# Fitting a minibinder to a Polyangium phosphatase

Our target is a dual specificity protein phosphatase family protein from Polyangium, or possibly one domain of it.

Target sequence: MAVGVIDWRMLLVFGWPALSWALVGFAYLWPGAGIFEKRGARLTWHRKLLLLPHMVLLYATWHAVRALSREPAFARLGEDILIGRRLLPGEFPAVRTVVDLAAELDEHIPAGTTYLSCPILDGAPLPPDVLRQVAKRISAAPAPVYIHCAQGHGRTAMVASAVLLERGVATSVDAALTLVREARPAARPNRAQVQALLDAWAQVR

Starting binder, 79 residues: MKLIYFILFILNDIEFVKIASKIIEEEEKDDDYEESKKDPNYKYEDYDPDKALQYAAALHFAFSIYFIIKKILLILILN

Folding the sequences together gives this model.
């Protein structure tokens, strides 16, 4: 048996990241976005500590992508909706409501804005009933509204499309997806997120 | 020397997280969307959302295993 089988530095460098990634992976099966325990705009410090290696890599990756990307931080979707990535303080446009879809990142709420939290795991759909309820809540919020996740791509596209459908601006899922992609070309839900939209609006609309 | 290997391992981890996030968010529906634009009667095939959740979980578990393997490899390299 090699010396150093239990080296505390190796446990911290590799064991802790392995545990954090396994816990987040398990959350996709059960119990969902709750693994991050985001309370309002902030994750609790206990969950930050438990998942710290995963979160450090996520934040490092988010900053790297933001710094190297040529994609605008946000785009206008019609008259009173903006969609985009998570914003740094000082990047916020003049909006009355911020809709935060990221389960995994802290949010900096601009003073005097309404904050709506709907934490979603990266790549996950919302159940159709919940998606309709979220679209109704956003539609009733003070406009203009900023809808975002981490990158403003999958989760943002799903929820923004749902808002367009709820308001009747789009009369089909395909029409909603087209409007969102025209505003922000990388805003494309994955197939599961599209299915949630189809299930939510297939029966009545 | 050890520091260099540690830095290279961390940079590699960032690149893998970028790839994994892209795979999870990758829109395989570009083909479905493009077909729906060409044919107004095109119908999306039913998709089980549990597949996407299971795929995301599997990628995270693979990273968990990857970090364990990196520990073993680092020990071998430094010895």
């Amino acid at each position: 048996m090699a010396v150093g089988v239990i080296d505390w530095r190796m446990l911290l460098v590799f064991g802790w990241p392995a545990l954090s990634w396994a816990l987040v992976g398990f959350a996709y099966l059960w119990p969902g976005a709750g693994i991050f325990e985001k309370r309002g705009a902030r994750l609790t410090w206990h969950r930050k500590l438990l998942l710290l290696p995963h979160m450090v890599l996520l934040y490092a990756t988010w900053h790297a992508v933001r710094a190297l990307s040529r994609e605008p931080a946000f785009a206008r979707l019609g008259e009173d909706i903006l969609i985009g990535r998570r914003l740094l303080p000082g990047e916020f446009p003049a909006v009355r409501t911020v809709v935060d879809l990221a389960a995994e990142l802290d949010e900096h709420i601009p003073a005097g804005t309404t904050y709506l939290s709907c934490p979603i795991l990266d790549g996950a759909p919302l159940p159709p009933d919940v998606l309709r309820q979220v679209a109704k809540r956003i539609s009733a919020a003070p406009a203009p509204v900023y809808i975002h996740c981490a990158q403003g791509h999958g989760r943002t596209a799903m929820v923004a499309s749902a808002v367009l459908l709820e308001r009747g601006v789009a009369t089909s899922v395909d029409a909603a997806l087209t409007l969102v992609r025209e505003a922000r070309p990388a805003a494309r839900p994955n197939r599961a997120q599209v299915q949630a939209l189809l299930d939510a609006w297939a029966q009545v609309r | 020397m050890k520091l260099i290997y540690f830095i290279l391992f961390i940079l590699n981890d960032i690149e893998f997280v970028k790839i994994a996030s892209k795979i999870i968010e990758e829109e395989e529906k570009d083909d479905d969307y493009e077909e729906s634009k060409k044919d107004p009667n095109y119908k999306y095939e039913d998709y089980d959302p549990d597949k996407a959740l299971q795929y995301a979980a599997a990628l995270h578990f693979a990273f968990s295993i990857y970090f364990i393997i990196k520990k073993i490899l680092l020990i071998l390299i430094l010895n």

The target's site includes a hydrophobic face running from Met10 to Leu29, a loop around Ala124, and a more polar patch around Asp174, Arg181 and Arg191. Every structure and outcome we discuss is computed, with nothing measured. Each mutant is built on the best design so far, our baseline, and residues belong to the binder unless I assign them to the target.

## The polar patch and the hydrophobic face

We begin with Tyr33 to Gln and Lys70 to Phe. The tyrosine lies against target Asp174, Leu177 and Arg181 and hydrogen-bonds to target Thr178; the lysine touches target Phe14. The pair greatly weakens predicted binding. The mutant cannot be placed reliably, so losing the tyrosine ring is only a possible cause.

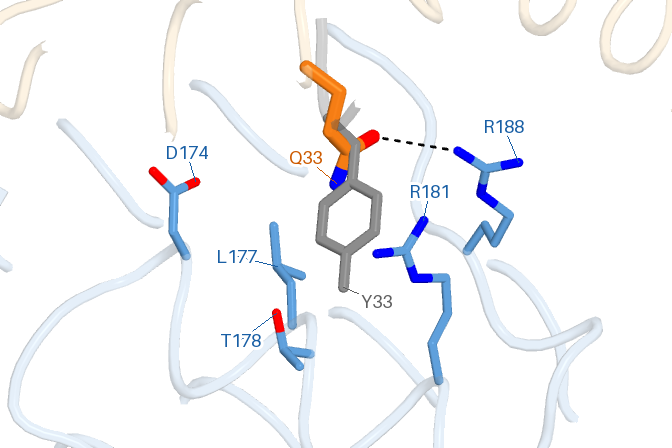
Tyr33 to Gln, old side chain gray and new orange, with target Asp174, Leu177 and Arg181 in blue. Here and below, any dashes link polar atoms that lie close in one sampled model; only those that persist from model to model count as bonds in the text.

Next come Phe61 to Ile and Phe67 to Leu. The first ring covers target Ala22, Gly25 and Phe26, the second target Pro17, Ala18 and Trp21. Of baseline and mutant, neither is the better predicted binder, so the baseline stays. Ile61 loses steady contact, while Leu67 still reaches target Pro17 and Trp21. Apparently neither ring is essential.

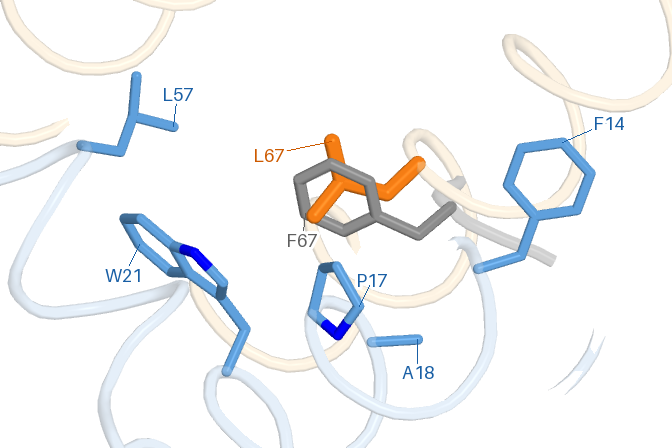
Phe67 to Leu beside target Pro17, Ala18 and Trp21.

Now take Ile14 to Ser and His60 to Leu. The isoleucine touches target Ala60, the histidine target Trp21, Val24, Gly25 and Tyr28. This mutant is a much weaker predicted binder. Its placement is uncertain, though leucine may fit the histidine's niche poorly.

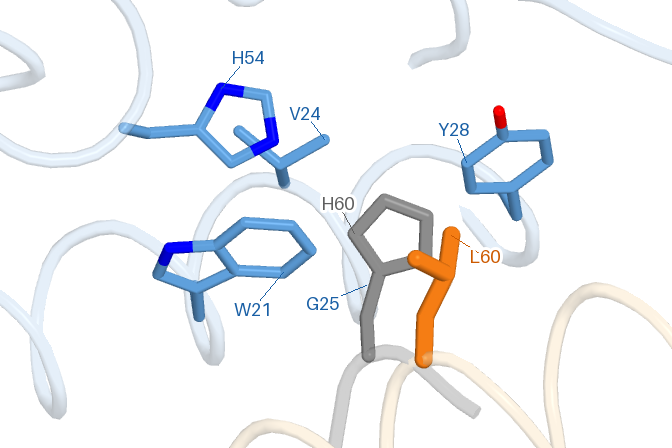
His60 to Leu, overlaid on the baseline pose, near target Trp21 and Tyr28.

Ile14 to Pro and Ala52 to Gly alter that contact with target Ala60 and a glancing one with target Ala192. They have essentially no effect on predicted binding and are not kept. Neither new residue holds a contact, but the binder shifts, bringing Leu3 and Phe6 against target Thr61, perhaps in compensation.

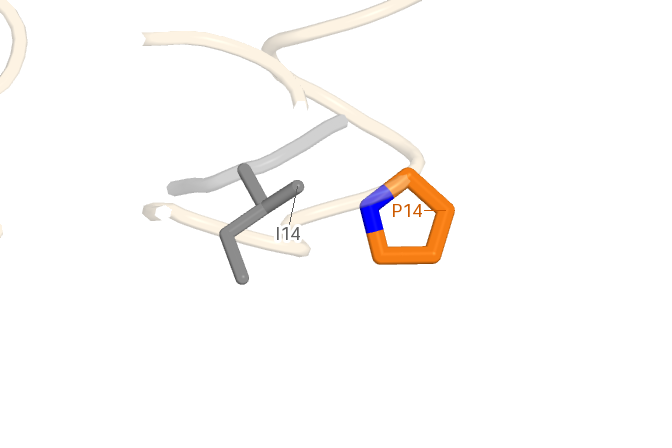
Ile14 to Pro, with the old binder overlaid on the new pose.

## Around the target's loops and arginines

Consider Asp30 to Ser with Gln54 to Arg. The aspartate forms a salt bridge with target Arg181; the glutamine grazes target Leu29. Of the two designs, the better predicted binder is the baseline, by far. No dependable complex emerges, but removing the bridging charge could matter.

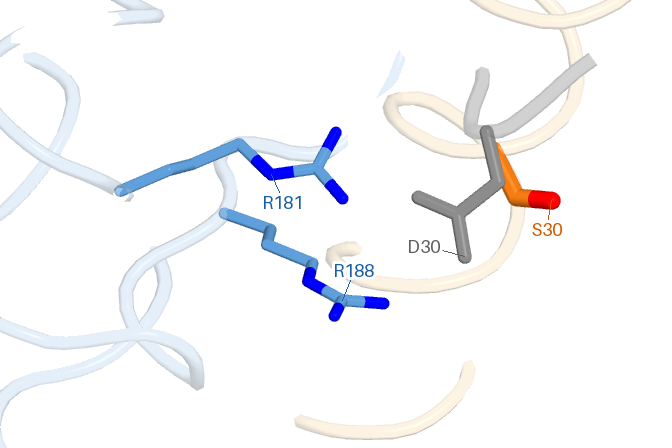
Asp30 to Ser, overlaid on the baseline pose, near target Arg181 and Arg188.

Ile24 to Thr and Lys70 to Tyr replace residues touching target Asp122 and Phe14, respectively. The mutant is a weaker predicted binder. Without a trustworthy pose, contacts cannot tell us why.

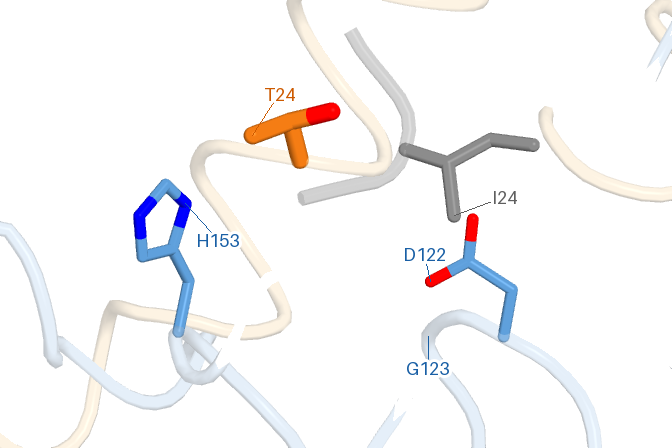
Ile24 to Thr, overlaid on the baseline pose, near target Asp122 and Gly123.

What about Pro49 to Ser with Ala52 to Phe? Both originals brush target Ala192, and the proline also target Pro125. The pair sharply weakens predicted binding. The pose is unresolved; phenylalanine may be too bulky, or proline's rigidity may be missed.

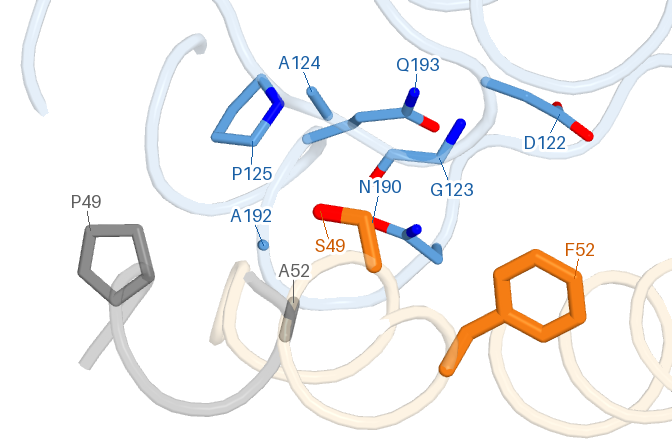
Pro49 to Ser and Ala52 to Phe, overlaid on the baseline pose, near target Pro125 and Ala192.

We move to Glu45 to Lys and Ala56 to Asn. The glutamate's backbone hydrogen-bonds to target Arg191; the alanine meets target Tyr28. Of the two designs, the better predicted binder is the mutant, our new baseline. Both contacts persist, and His60 gains a hydrogen bond to target His54, so the benefit may be indirect.

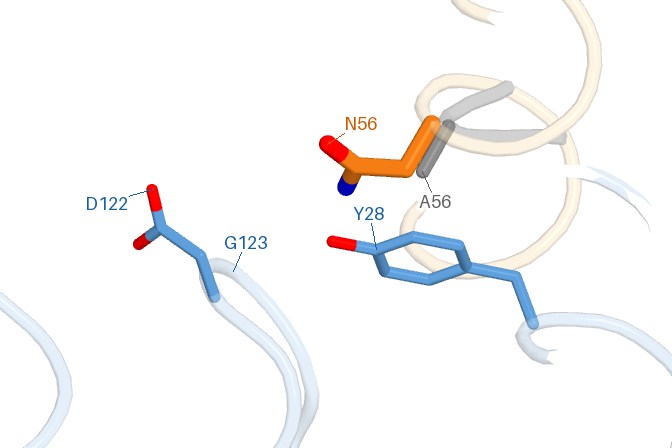
Ala56 to Asn beside target Tyr28.

Then come Asp31 to Ser and Lys71 to Leu. The aspartate has no steady partner, while the lysine rests on target Phe14. This mutant is a much stronger predicted binder, and we keep both substitutions. Ser31 touches target Asn190 and makes a backbone-to-backbone hydrogen bond with target Arg191; Leu71 covers target Met10 and Phe14. Closer backbone pairing and a greasier side chain on a greasy surface could both contribute.

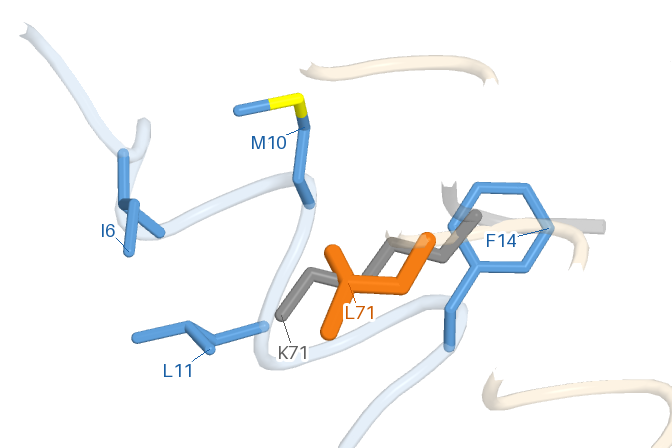
Lys71 to Leu beside target Met10 and Phe14.

## Along the binder's third helix

Ser64 to Thr comes with Lys70 to Met. The serine sits among target Ala18, Trp21 and Ala22, hydrogen-bonding to the first one's backbone; the lysine touches target Phe14. The pair weakens predicted binding. Thr64 adds a hydrogen bond, yet its contact with target Trp21 goes, and Ile68 leaves target Ala18. The extra methyl may disturb a close fit.

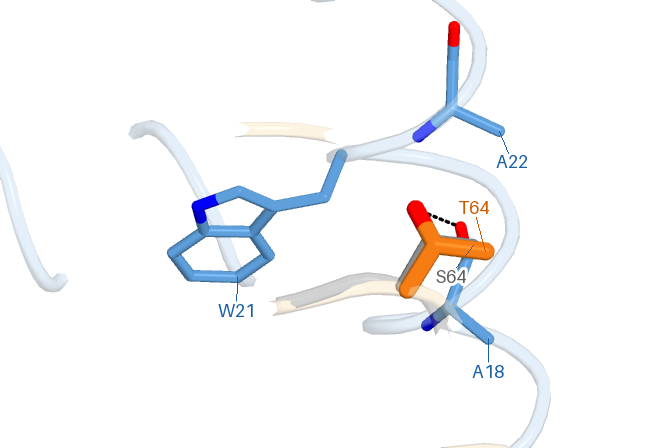
Ser64 to Thr among target Ala18, Trp21 and Ala22.

Now Tyr44 to Arg and Phe67 to His. The tyrosine touches target Leu198, the phenylalanine target Phe14, Pro17, Ala18 and Trp21. Between baseline and mutant, the better predicted binder is the baseline. Arg44 gains a salt bridge to target Asp174, but His67 loses target Trp21 and Ser31 loses its backbone bond. Since leucine is tolerated at 67, polarity may be the problem.

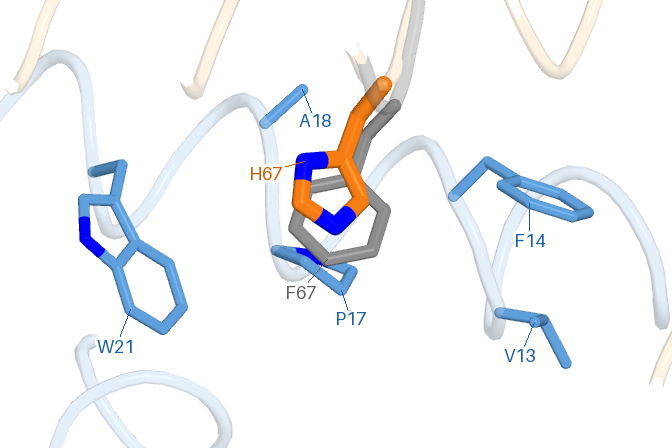
Phe67 to His near target Phe14, Pro17 and Trp21.

Ser36 to Ala and Ala52 to Val change light contacts, the first with target Arg191, the second with target Gly123, Asn190 and Ala192. The mutant is a stronger predicted binder and becomes the baseline. Ala36 settles against target Arg191, and Val52 against target Asn190 and Ala192. Valine plausibly fills a space too small for phenylalanine.

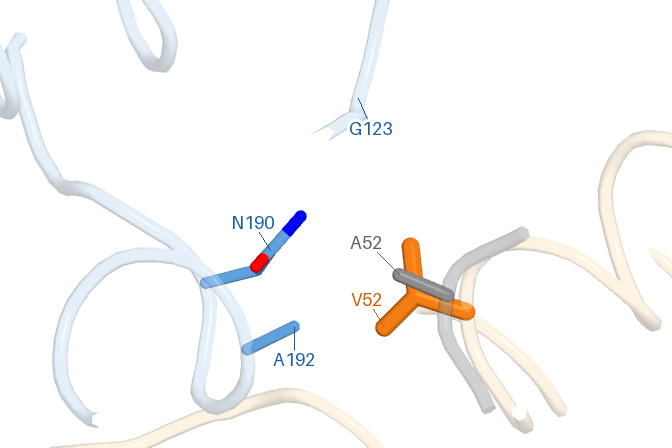
Ala52 to Val beside target Asn190 and Ala192.

Next are Lys37 to Pro and Phe61 to Trp. The lysine pairs with target Asp174; the ring covers target Ala22, Gly25, Phe26 and Leu29. Together they greatly weaken predicted binding. Trp61 keeps those partners, but the salt bridge disappears, along with Tyr33's hydrogen bond to target Asp174. Proline may distort the binder's second helix.

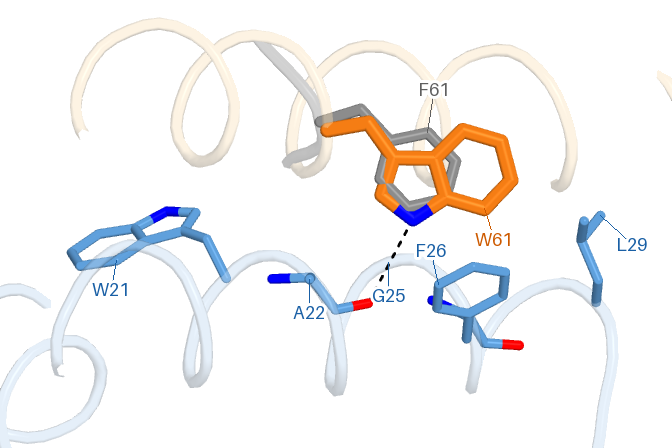
Phe61 to Trp near target Ala22, Phe26 and Leu29.

Take Leu53 to Phe and Leu74 to Ala. The first leucine touches target Tyr28 and Ala124, the second target Met10 and Phe14. Neither design is the better predicted binder, and the baseline stands. Phe53 adds target Pro125 and Ala74 keeps both partners, so these positions may simply tolerate the changes, or their effects may cancel.

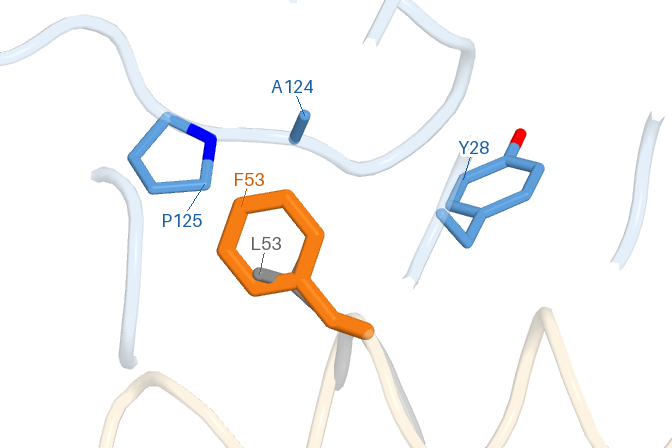
Leu53 to Phe beside target Tyr28, Ala124 and Pro125.

Leu53 to Val revisits that position, joined by Phe63 to Leu, where the ring meets target Trp21. This mutant is a weaker predicted binder. Leu63 keeps its partner, but Val53 loses target Ala124, suggesting valine is too short.

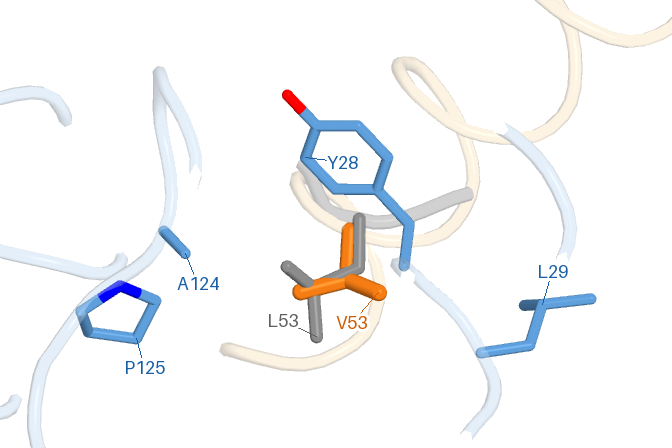
Leu53 to Val near target Tyr28 and Ala124.

Phe63 to Tyr and Leu71 to Tyr replace the contact with target Trp21 and those with target Met10 and Phe14. The pair weakens predicted binding. Those contacts survive, while distant Tyr44 and Tyr47 lose hydrogen bonds. The cause is unclear, though hydroxyls may suit this oily face poorly.

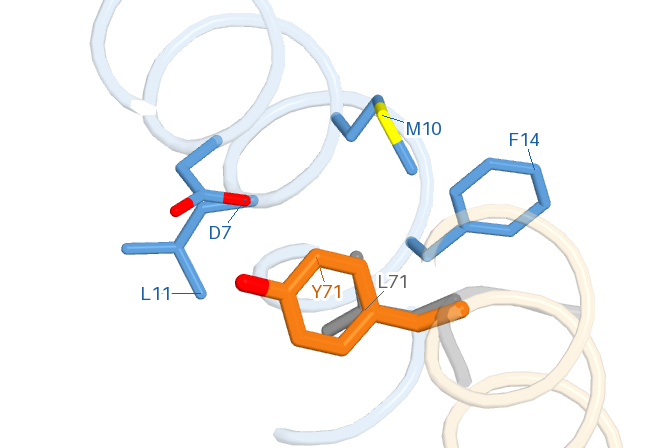
Leu71 to Tyr beside target Met10 and Phe14.

## The binder's loop and second helix

Consider Tyr47 to Leu and Pro49 to Ala. The tyrosine lies on target Arg191 and Ala192, its backbone bonding to target Gln195; the proline touches target Ala192 and Gln195. Of the two designs, the baseline is the better predicted binder. Both replacements still reach the target, but Tyr44 loses its hydrogen bond to target Asp199 and Val52 leaves target Asn190. The loop may be seated less well.

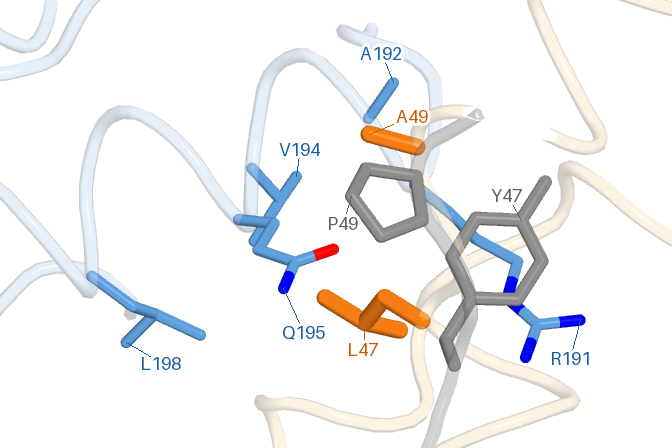
Tyr47 to Leu and Pro49 to Ala near target Arg191, Ala192 and Gln195.

Tyr33 to Gln returns, now with Phe63 to Thr. The tyrosine hydrogen-bonds to target Asp174 and touches target Leu177, Arg191 and Val194; the phenylalanine meets target Trp21. The mutant is a much weaker predicted binder. Thr63 keeps its partner, while Gln33 bonds to target Arg181 but loses target Asp174, Arg191 and Val194. Both mutants carrying Gln33 fare badly, which implicates the tyrosine without isolating it.

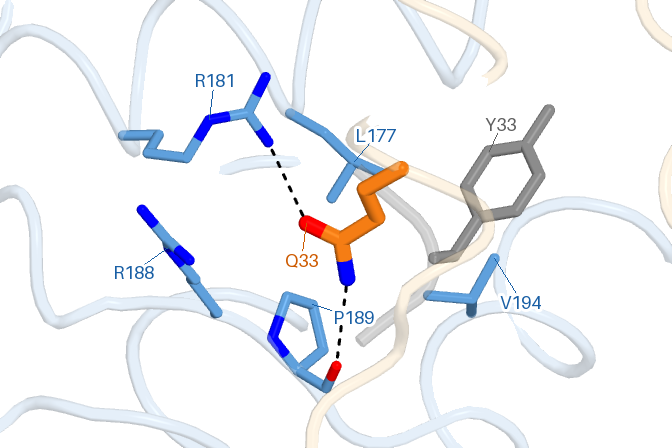
Tyr33 to Gln, with the old binder overlaid on the new pose, near target Leu177, Arg181 and Val194.

## The whole interface

The best design carries Asp31 to Ser, Ser36 to Ala, Glu45 to Lys, Ala52 to Val, Ala56 to Asn and Lys71 to Leu. Its predicted binding is far better than the start's, and its interface is confidently modelled.

Final sequence: MKLIYFILFILNDIEFVKIASKIIEEEEKDSDYEEAKKDPNYKYKDYDPDKVLQYNAALHFAFSIYFIIKLILLILILN

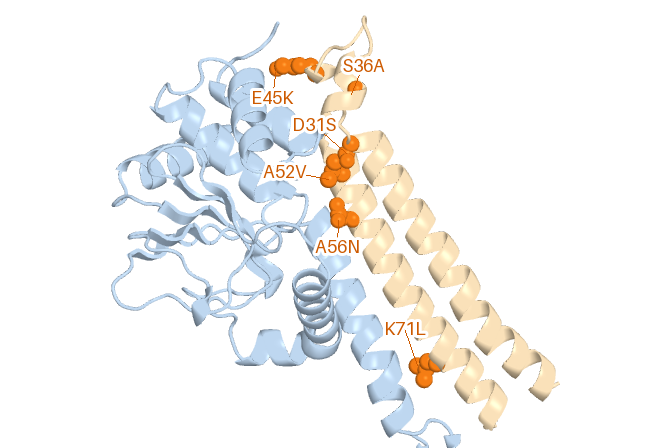
The final complex, target pale blue and binder pale orange, with substituted side chains as orange spheres.

So what does this target want? Because substitutions come in pairs, each preference is an inference. On the hydrophobic face, the predictions favor leucine at binder position 71, phenylalanine at 63, a nonpolar residue at 67 and at least leucine's reach at 53, with His60 and small Ser64 retained.

At the polar patch, they favor Ser31 pairing backbones with target Arg191, Tyr33 and Lys37 engaging target Asp174, and Lys45, which ends up in a salt bridge with target Asp199. Compact Ala36 and Val52 add packing, alongside Tyr44, Tyr47 and Pro49.

They argue against giving up the ring at 33, and against proline at 37, a bulky ring at 52 or polar groups at 63, 67 and 71.